The target is an RNA polymerase sigma-70 factor (Family 1) from Sphingobacteriaceae.

Target sequence: MSGERIYQSFSDADLVKLVASGDHAAYTQLFERYWAVLLQHAVKLLKDEDEALDVVQSIFTALWVKRNGIKISSSVKSYLYSAVRNRIISKIRHNKVHEGYLHSLVDLEEKGDFVTDNQVRFKELTSQLEMEVSKLPPRQQEVFKLSRNQGLSHAQIAEALSISDETVKKQINKALKVLKVKLEAYLLVLF

Starting minibinder: SEEEPRHMRKSILILLYAFFTVFFPNFPFNPKKVDKAMKEAEEKGENVVVAAVDVAFSDLEKSLQ

Backbone model:
């Protein structure tokens, strides 16, 4: 599979439509487009890196999990920023905002370059890991994608594919080991 | 210097956060738990990347069962 798709040229609206149909590559592209700016925004409001990471993760997790019922009446950008704001208000209302790693993101000069550098690294990492997924044996790919894309339990995957729960567990564990080894190797070269 | 270990941990956390959000969108990645493991590895003179990846994937494996 080519490592490059024309997803970068798709509008936000087109990407969301594809995400709603279960297109994980569209989800990846939308994440790459917005994660850094949303994170920077959340850090400014929360003054807590860990809580900001949680907010941004929660937004994209919800986008993927609830993809079949996506209804965006405004721009996708406005939707995402509103989602960040609403999540932060919820955290404040429930007293979830607390001391964290504020000093690690207070430096505005380092923060900007730091996030940009990690965007480039993540794009490289994503490309390498997508290639590793494409090299998995067909059954491992199928099991991995059902687990990732649809969030099915081992038992649900076993039923869908007419194989044992134990076989599903083994296939998932093999795929995870490949990804873990590749992710670890990439990070060891960087750090 | 004193800032280098913190910058390294931040980069590892951000990359792990992004990786799990994209590749495992149903998994609630715990950056605090991973950061704690990295700090403990630093104190013991162990590899920070290995500690972070091990903890994160252990949590992921438990969440998928």
């Amino acid at each position: 599979m080519s490592g490059e798709r024309i997803y970068q040229s798709f509008s936000d609206a087109d990407l969301v439509k594809l995400v709603a149909s279960g297109d994980h590559a569209a989800y990846t592209q939308l994440f790459e487009r917005y994660w850094a700016v949303l994170l920077q925004h959340a850090v400014k409001l929360l003054k807590d890196e860990d809580e900001a990471l949680d907010v941004v993760q929660s937004i994209f997790t919800a986008l993927w999990v609830k993809r079949n019922g996506i209804k965006i009446s405004s721009s996708v950008k406005s939707y995402l920023y509103s989602a960040v704001r609403n999540r932060i208000i919820s955290k404040i209302r429930h007293n979830k905002v607390h001391e964290g790693y504020l000093h690690s993101l207070v430096d505005l000069e380092e923060k900007g370059d730091f996030v940009t550098d990690n965007q480039v690294r993540f794009k490289e990492l994503t490309s390498q890991l997508e290639m590793e997924v494409s090299k998995l044996p067909p059954r491992q790919q199928e099991v991995f994608k059902l687990s990732r894309n649809q969030g099915l339990s081992h038992a649900q995957i076993a039923e869908a594919l007419s194989i044992s729960d134990e076989t599903v567990k083994k296939q998932i564990n093999k795929a995870l080991k490949v990804l873990k080894v590749k992710l670890e190797a990439y990070l060891l070269v960087l750090f | 210097s004193e800032e280098e270990p913190r910058h390294m941990r931040k980069s590892i956390l951000i990359l792990l956060y992004a990786f799990f959000t994209v590749f495992f969108p149903n998994f609630p990645f715990n950056p605090k738990k991973v950061d704690k493991a990295m700090k403990e590895a630093e104190e013991k003179g162990e590899n920070v990347v290995v500690a972070a990846v091990d903890v994160a994937f252990s949590d992921l494996e438990k969440s998928l069962q």

All structures and outcomes here are computed predictions, and none has been confirmed by experiment.

## Mutant 1: position 23

The first mutation is F to Y at position 23, in the binder's first helix, where phenylalanine rests against target T126, L129 and E130. Predicted binding is about the same, so the starting sequence remains the working design. Tyrosine adds a hydrogen bond to E130 but leaves T126, and a few contacts elsewhere disappear, so gains and losses may cancel.

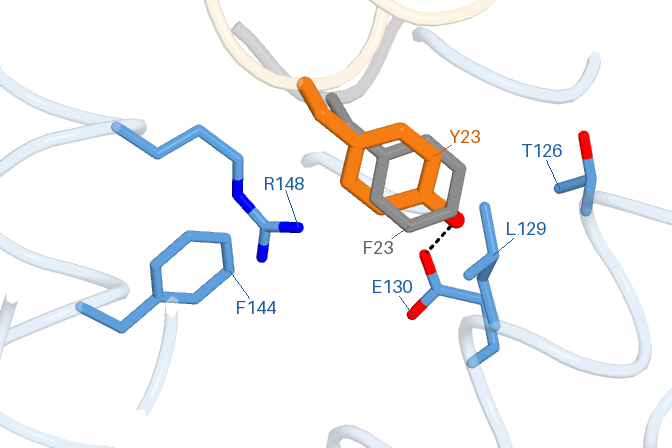
F to Y at position 23, with the old side chain gray, the new one orange and target residues, including T126, L129 and E130, blue. Dashes in these pictures mark polar contacts in a single prediction; the discussion ignores those that don't recur across predictions.

## Mutant 2: position 48

V to P at position 48 replaces a third-helix valine that has no consistent contact with the target. Predicted binding hardly moves, and valine stays. Proline makes no lasting contact either, which probably explains the tolerance.

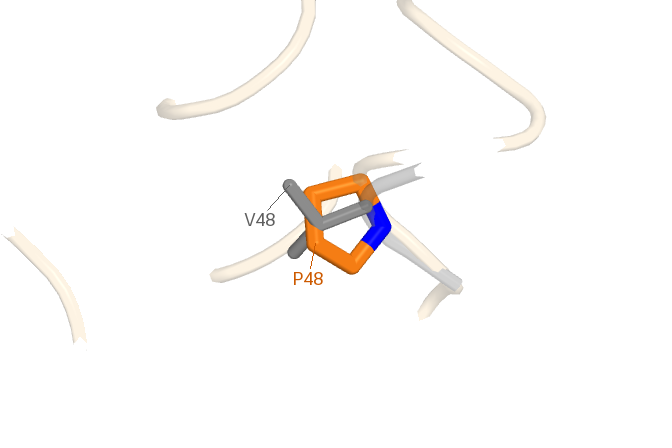
V to P at position 48, with no target residue near enough to show.

## Mutant 3: position 17

Next comes Y to T at position 17, in the first helix. Tyrosine lies against target L53, V56 and Q57 and hydrogen-bonds to the Q57 backbone. Predicted binding is stronger, and this mutant becomes the working design.

Threonine retains only L53 and Q57, but binder I14, A18 and F19 now reach target N118, W35 and L125, respectively, while some other contacts lapse. Accommodating tyrosine's hydroxyl may carry a cost, and removing it may let the helix settle more comfortably.

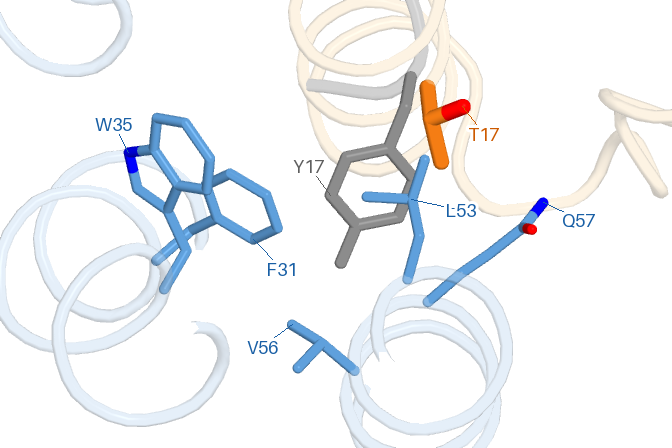
Y to T at position 17, beside target L53, V56 and Q57.

## Mutant 4: position 23

F to W at position 23 enlarges a ring that now touches target L129, E130, V133, F144 and L179. There is little change in predicted binding, so phenylalanine is retained. Tryptophan meets the same residues, suggesting that this largely hydrophobic pocket accepts extra bulk without rewarding it.

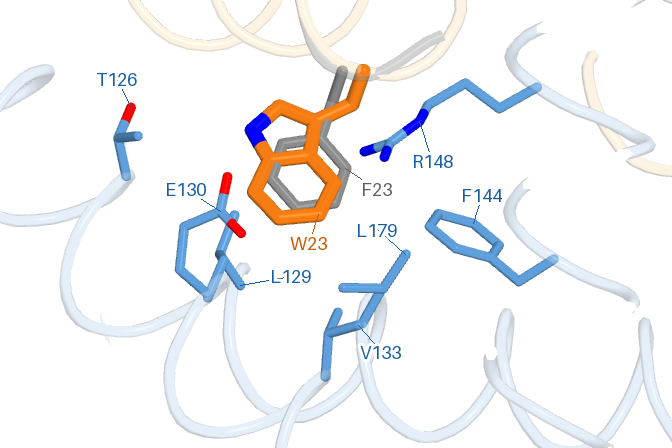
F to W at position 23, among target L129, E130, V133, F144 and L179.

## Mutant 5: position 26

In the binder's loop, N to G at position 26 removes a side chain that hydrogen-bonds to the backbone of target R148. Predicted binding holds level, and the working design is unchanged. Glycine only grazes target W64, so the lost bond seems to contribute little.

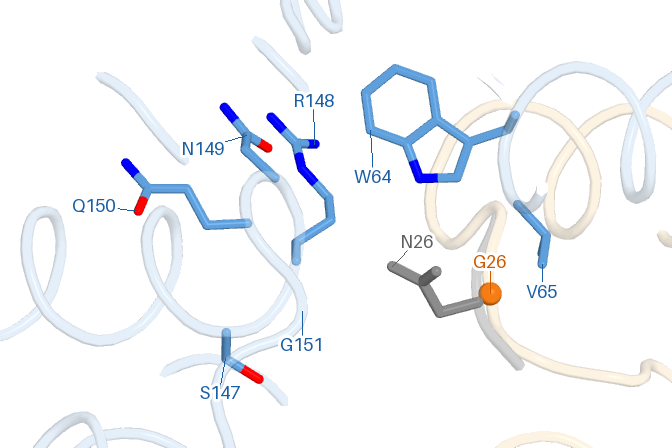
N to G at position 26, near target W64 and R148.

## Mutant 6: positions 11 and 23

This mutant combines S to R at position 11 with F to W at position 23. Serine touches target F114 and F191 and hydrogen-bonds to N118, while phenylalanine occupies the pocket around L129. The pair leaves predicted binding much as it was, and neither is kept.

Arginine holds on to F191 alone, whereas tryptophan adds target T126 and R148. Since tryptophan was neutral by itself, arginine probably has little net effect too.

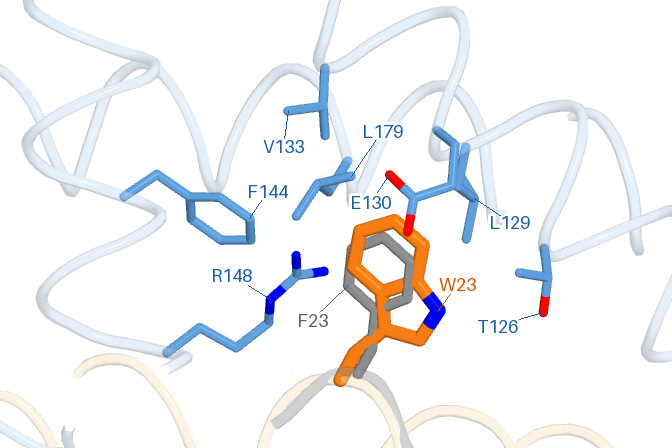
F to W at position 23, with target T126, L129, F144 and R148.

## Mutant 7: positions 16 and 26

L to K at position 16 comes with N to D at position 26. Leucine nestles against target L183 and L187, and asparagine bonds to the target's R148 backbone. Predicted binding is far weaker, and both mutations are discarded.

Lysine keeps L187 but loses L183, and aspartate merely brushes target W64, V65 and G151. Placing a charge against leucines is a plausible cause, because it sheds water without gaining a partner. Neither mutation is tested alone, however, so aspartate may share the blame.

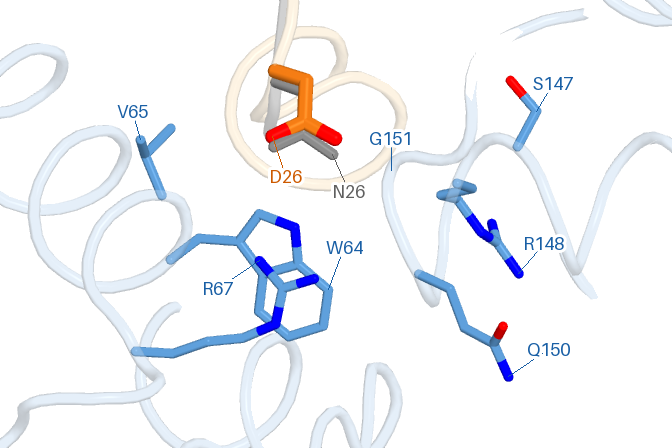
N to D at position 26, near target W64, V65, R148 and G151.

## Mutant 8: position 10

K to E at position 10 reverses the charge of a first-helix residue that touches target F114 and forms a salt bridge with E49. Predicted binding is similar, and lysine stays. Glutamate sits near the like-charged E49 but pairs with target K111, apparently trading one salt bridge for another.

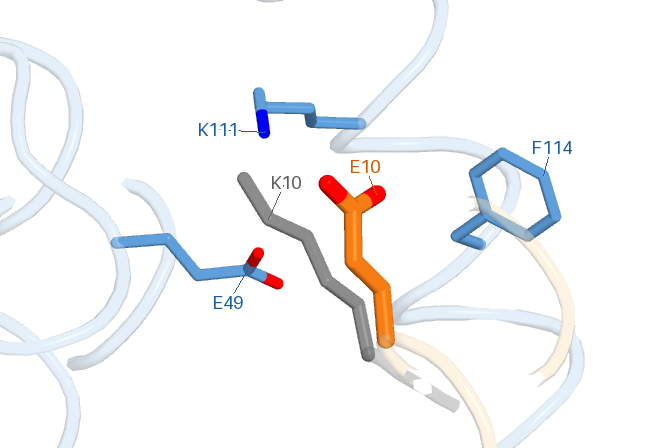
K to E at position 10, with target E49, K111 and F114.

## Mutant 9: position 7

Early in the first helix, H to I at position 7 replaces a residue that only skims target F114. With no real shift in predicted binding, the mutation is set aside. Isoleucine leans on target K111, a contact perhaps too peripheral to matter.

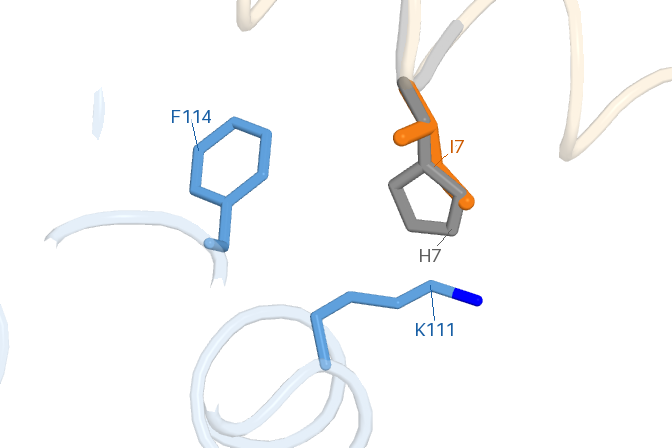
H to I at position 7, beside target K111 and F114.

## Mutant 10: position 12

I to V at position 12 shortens a first-helix side chain resting on target F191. Predicted binding is essentially unchanged, and isoleucine remains. Valine still reaches F191, so the extra carbon appears dispensable.

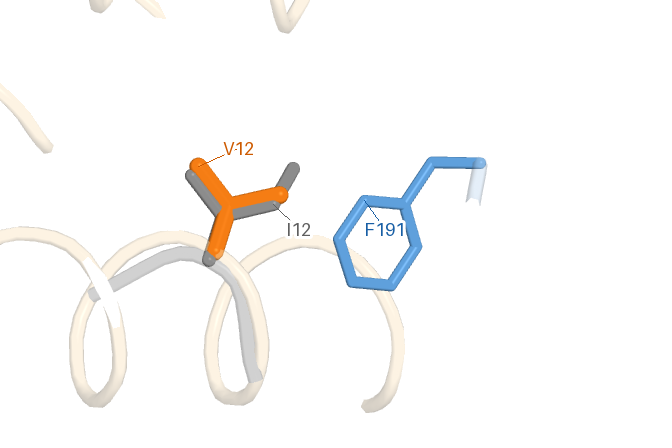
I to V at position 12, next to target F191.

## Mutant 11: position 12

I to W at position 12 swaps that same F191-facing isoleucine for a large ring. The mutant is predicted to bind about as well and is not adopted. Tryptophan touches F191, but binder S11 and V49 lose their contacts with it, so the added bulk may just redistribute the packing.

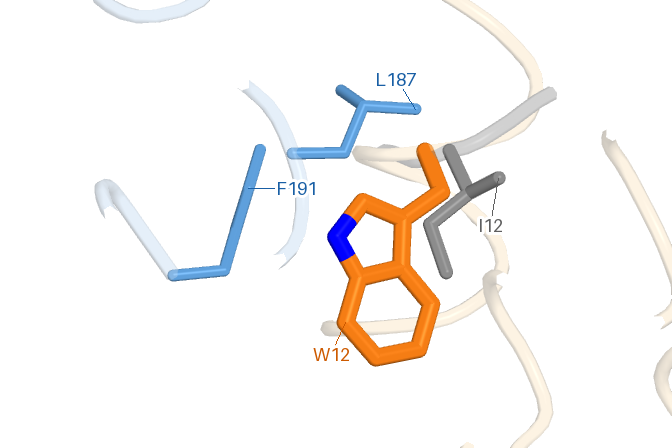
I to W at position 12, with target L187 and F191.

## Mutant 12: position 24

F to L at position 24 changes a loop residue lying against target F144 and L176. Little happens to predicted binding, and phenylalanine stays. Leucine keeps only L176, while contacts elsewhere both form and break. A smaller hydrophobic group seems sufficient here.

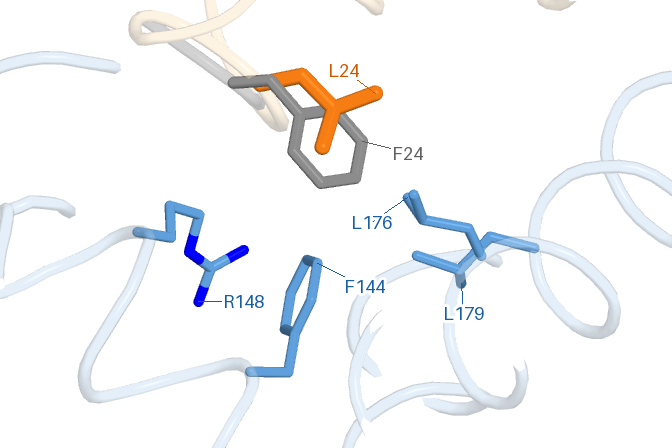
F to L at position 24, near target F144, L176 and L179.

## Mutant 13: position 18

A to V at position 18 adds bulk where the first helix meets target F31, W35 and F122. Predicted binding is neither clearly stronger nor weaker, so alanine is retained. Valine contacts the same aromatic rings, suggesting that it fits but adds little.

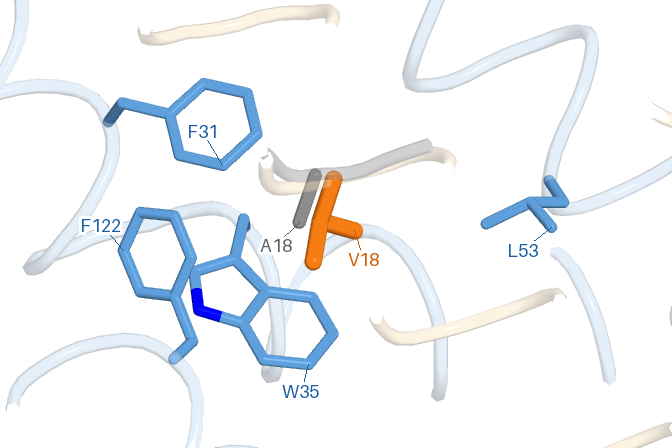
A to V at position 18, among target F31, W35 and F122.

## Mutant 14: positions 17 and 28

T to F at position 17 is paired with P to K at position 28. Threonine touches target L53 and Q57, while the loop proline has no stable partner on the target. Together the mutations give stronger predicted binding, and both enter the working design.

Phenylalanine keeps L53 and Q57 and adds target F31, W35 and V56. Lysine forms a salt bridge with target D54. A ring without tyrosine's hydroxyl may suit this mostly hydrophobic patch, which would also fit the earlier gain with threonine. The salt bridge could equally be responsible, as neither mutation is tried separately.

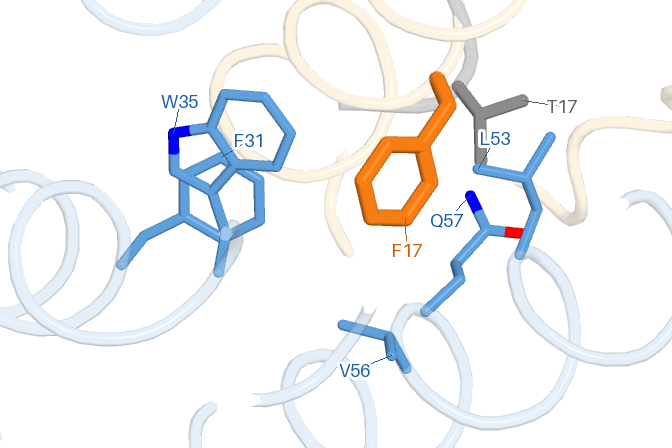
T to F at position 17, among target F31, W35, L53, V56 and Q57.

## Mutant 15: position 12

I to V at position 12 returns on the new working design, where isoleucine still contacts target F191. Predicted binding again stays about level, and the mutation is dropped. Valine preserves the contact, which seems insensitive to side-chain size.

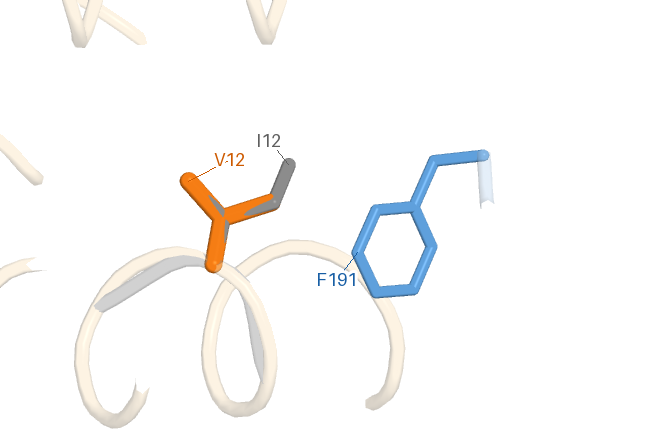
I to V at position 12, beside target F191.

## What this target favors

The best design overall is mutant 14, whose predicted binding is far stronger than that of the starting design and whose interface is modelled with confidence. It differs from the start by Y to F at position 17 and P to K at position 28.

Final sequence: SEEEPRHMRKSILILLFAFFTVFFPNFKFNPKKVDKAMKEAEEKGENVVVAAVDVAFSDLEKSLQ

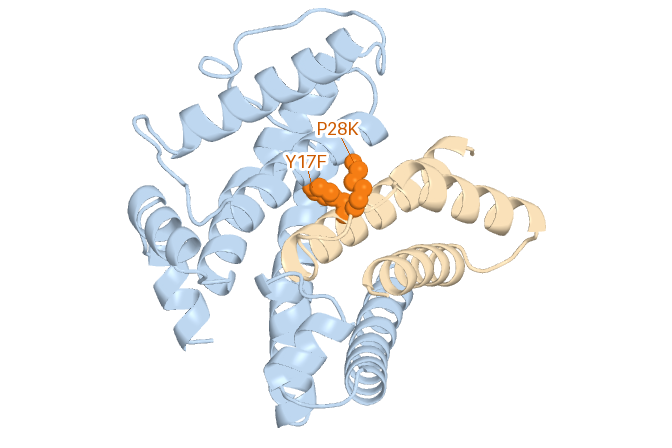
The final complex, with the target pale blue, the binder pale orange and the changed side chains at positions 17 and 28 as orange spheres.

The predictions favor a hydrophobic face on the binder's first helix. Binder I14, F17, A18 and V22 cover the target's aromatic patch around F31, W35 and F122, while binder L15, L16 and F19 meet the surface around target L129, L183 and L187. In the third helix, binder V49, V53 and F57 extend the packing, though no mutant tests them.

The favored combination is phenylalanine at position 17 with lysine at position 28, opposite target D54. Position 23 accepts all the aromatic residues tried, position 24 takes phenylalanine or leucine, and position 18 takes alanine or valine. Position 12 tolerates small or large hydrophobic groups, and the mutations tried at positions 7, 10, 11 and 48 bring no predicted gain.

The predictions argue against tyrosine at position 17 and, most strongly, against lysine at position 16 combined with aspartate at position 26. Keeping position 16 hydrophobic and position 26 uncharged is the cautious choice.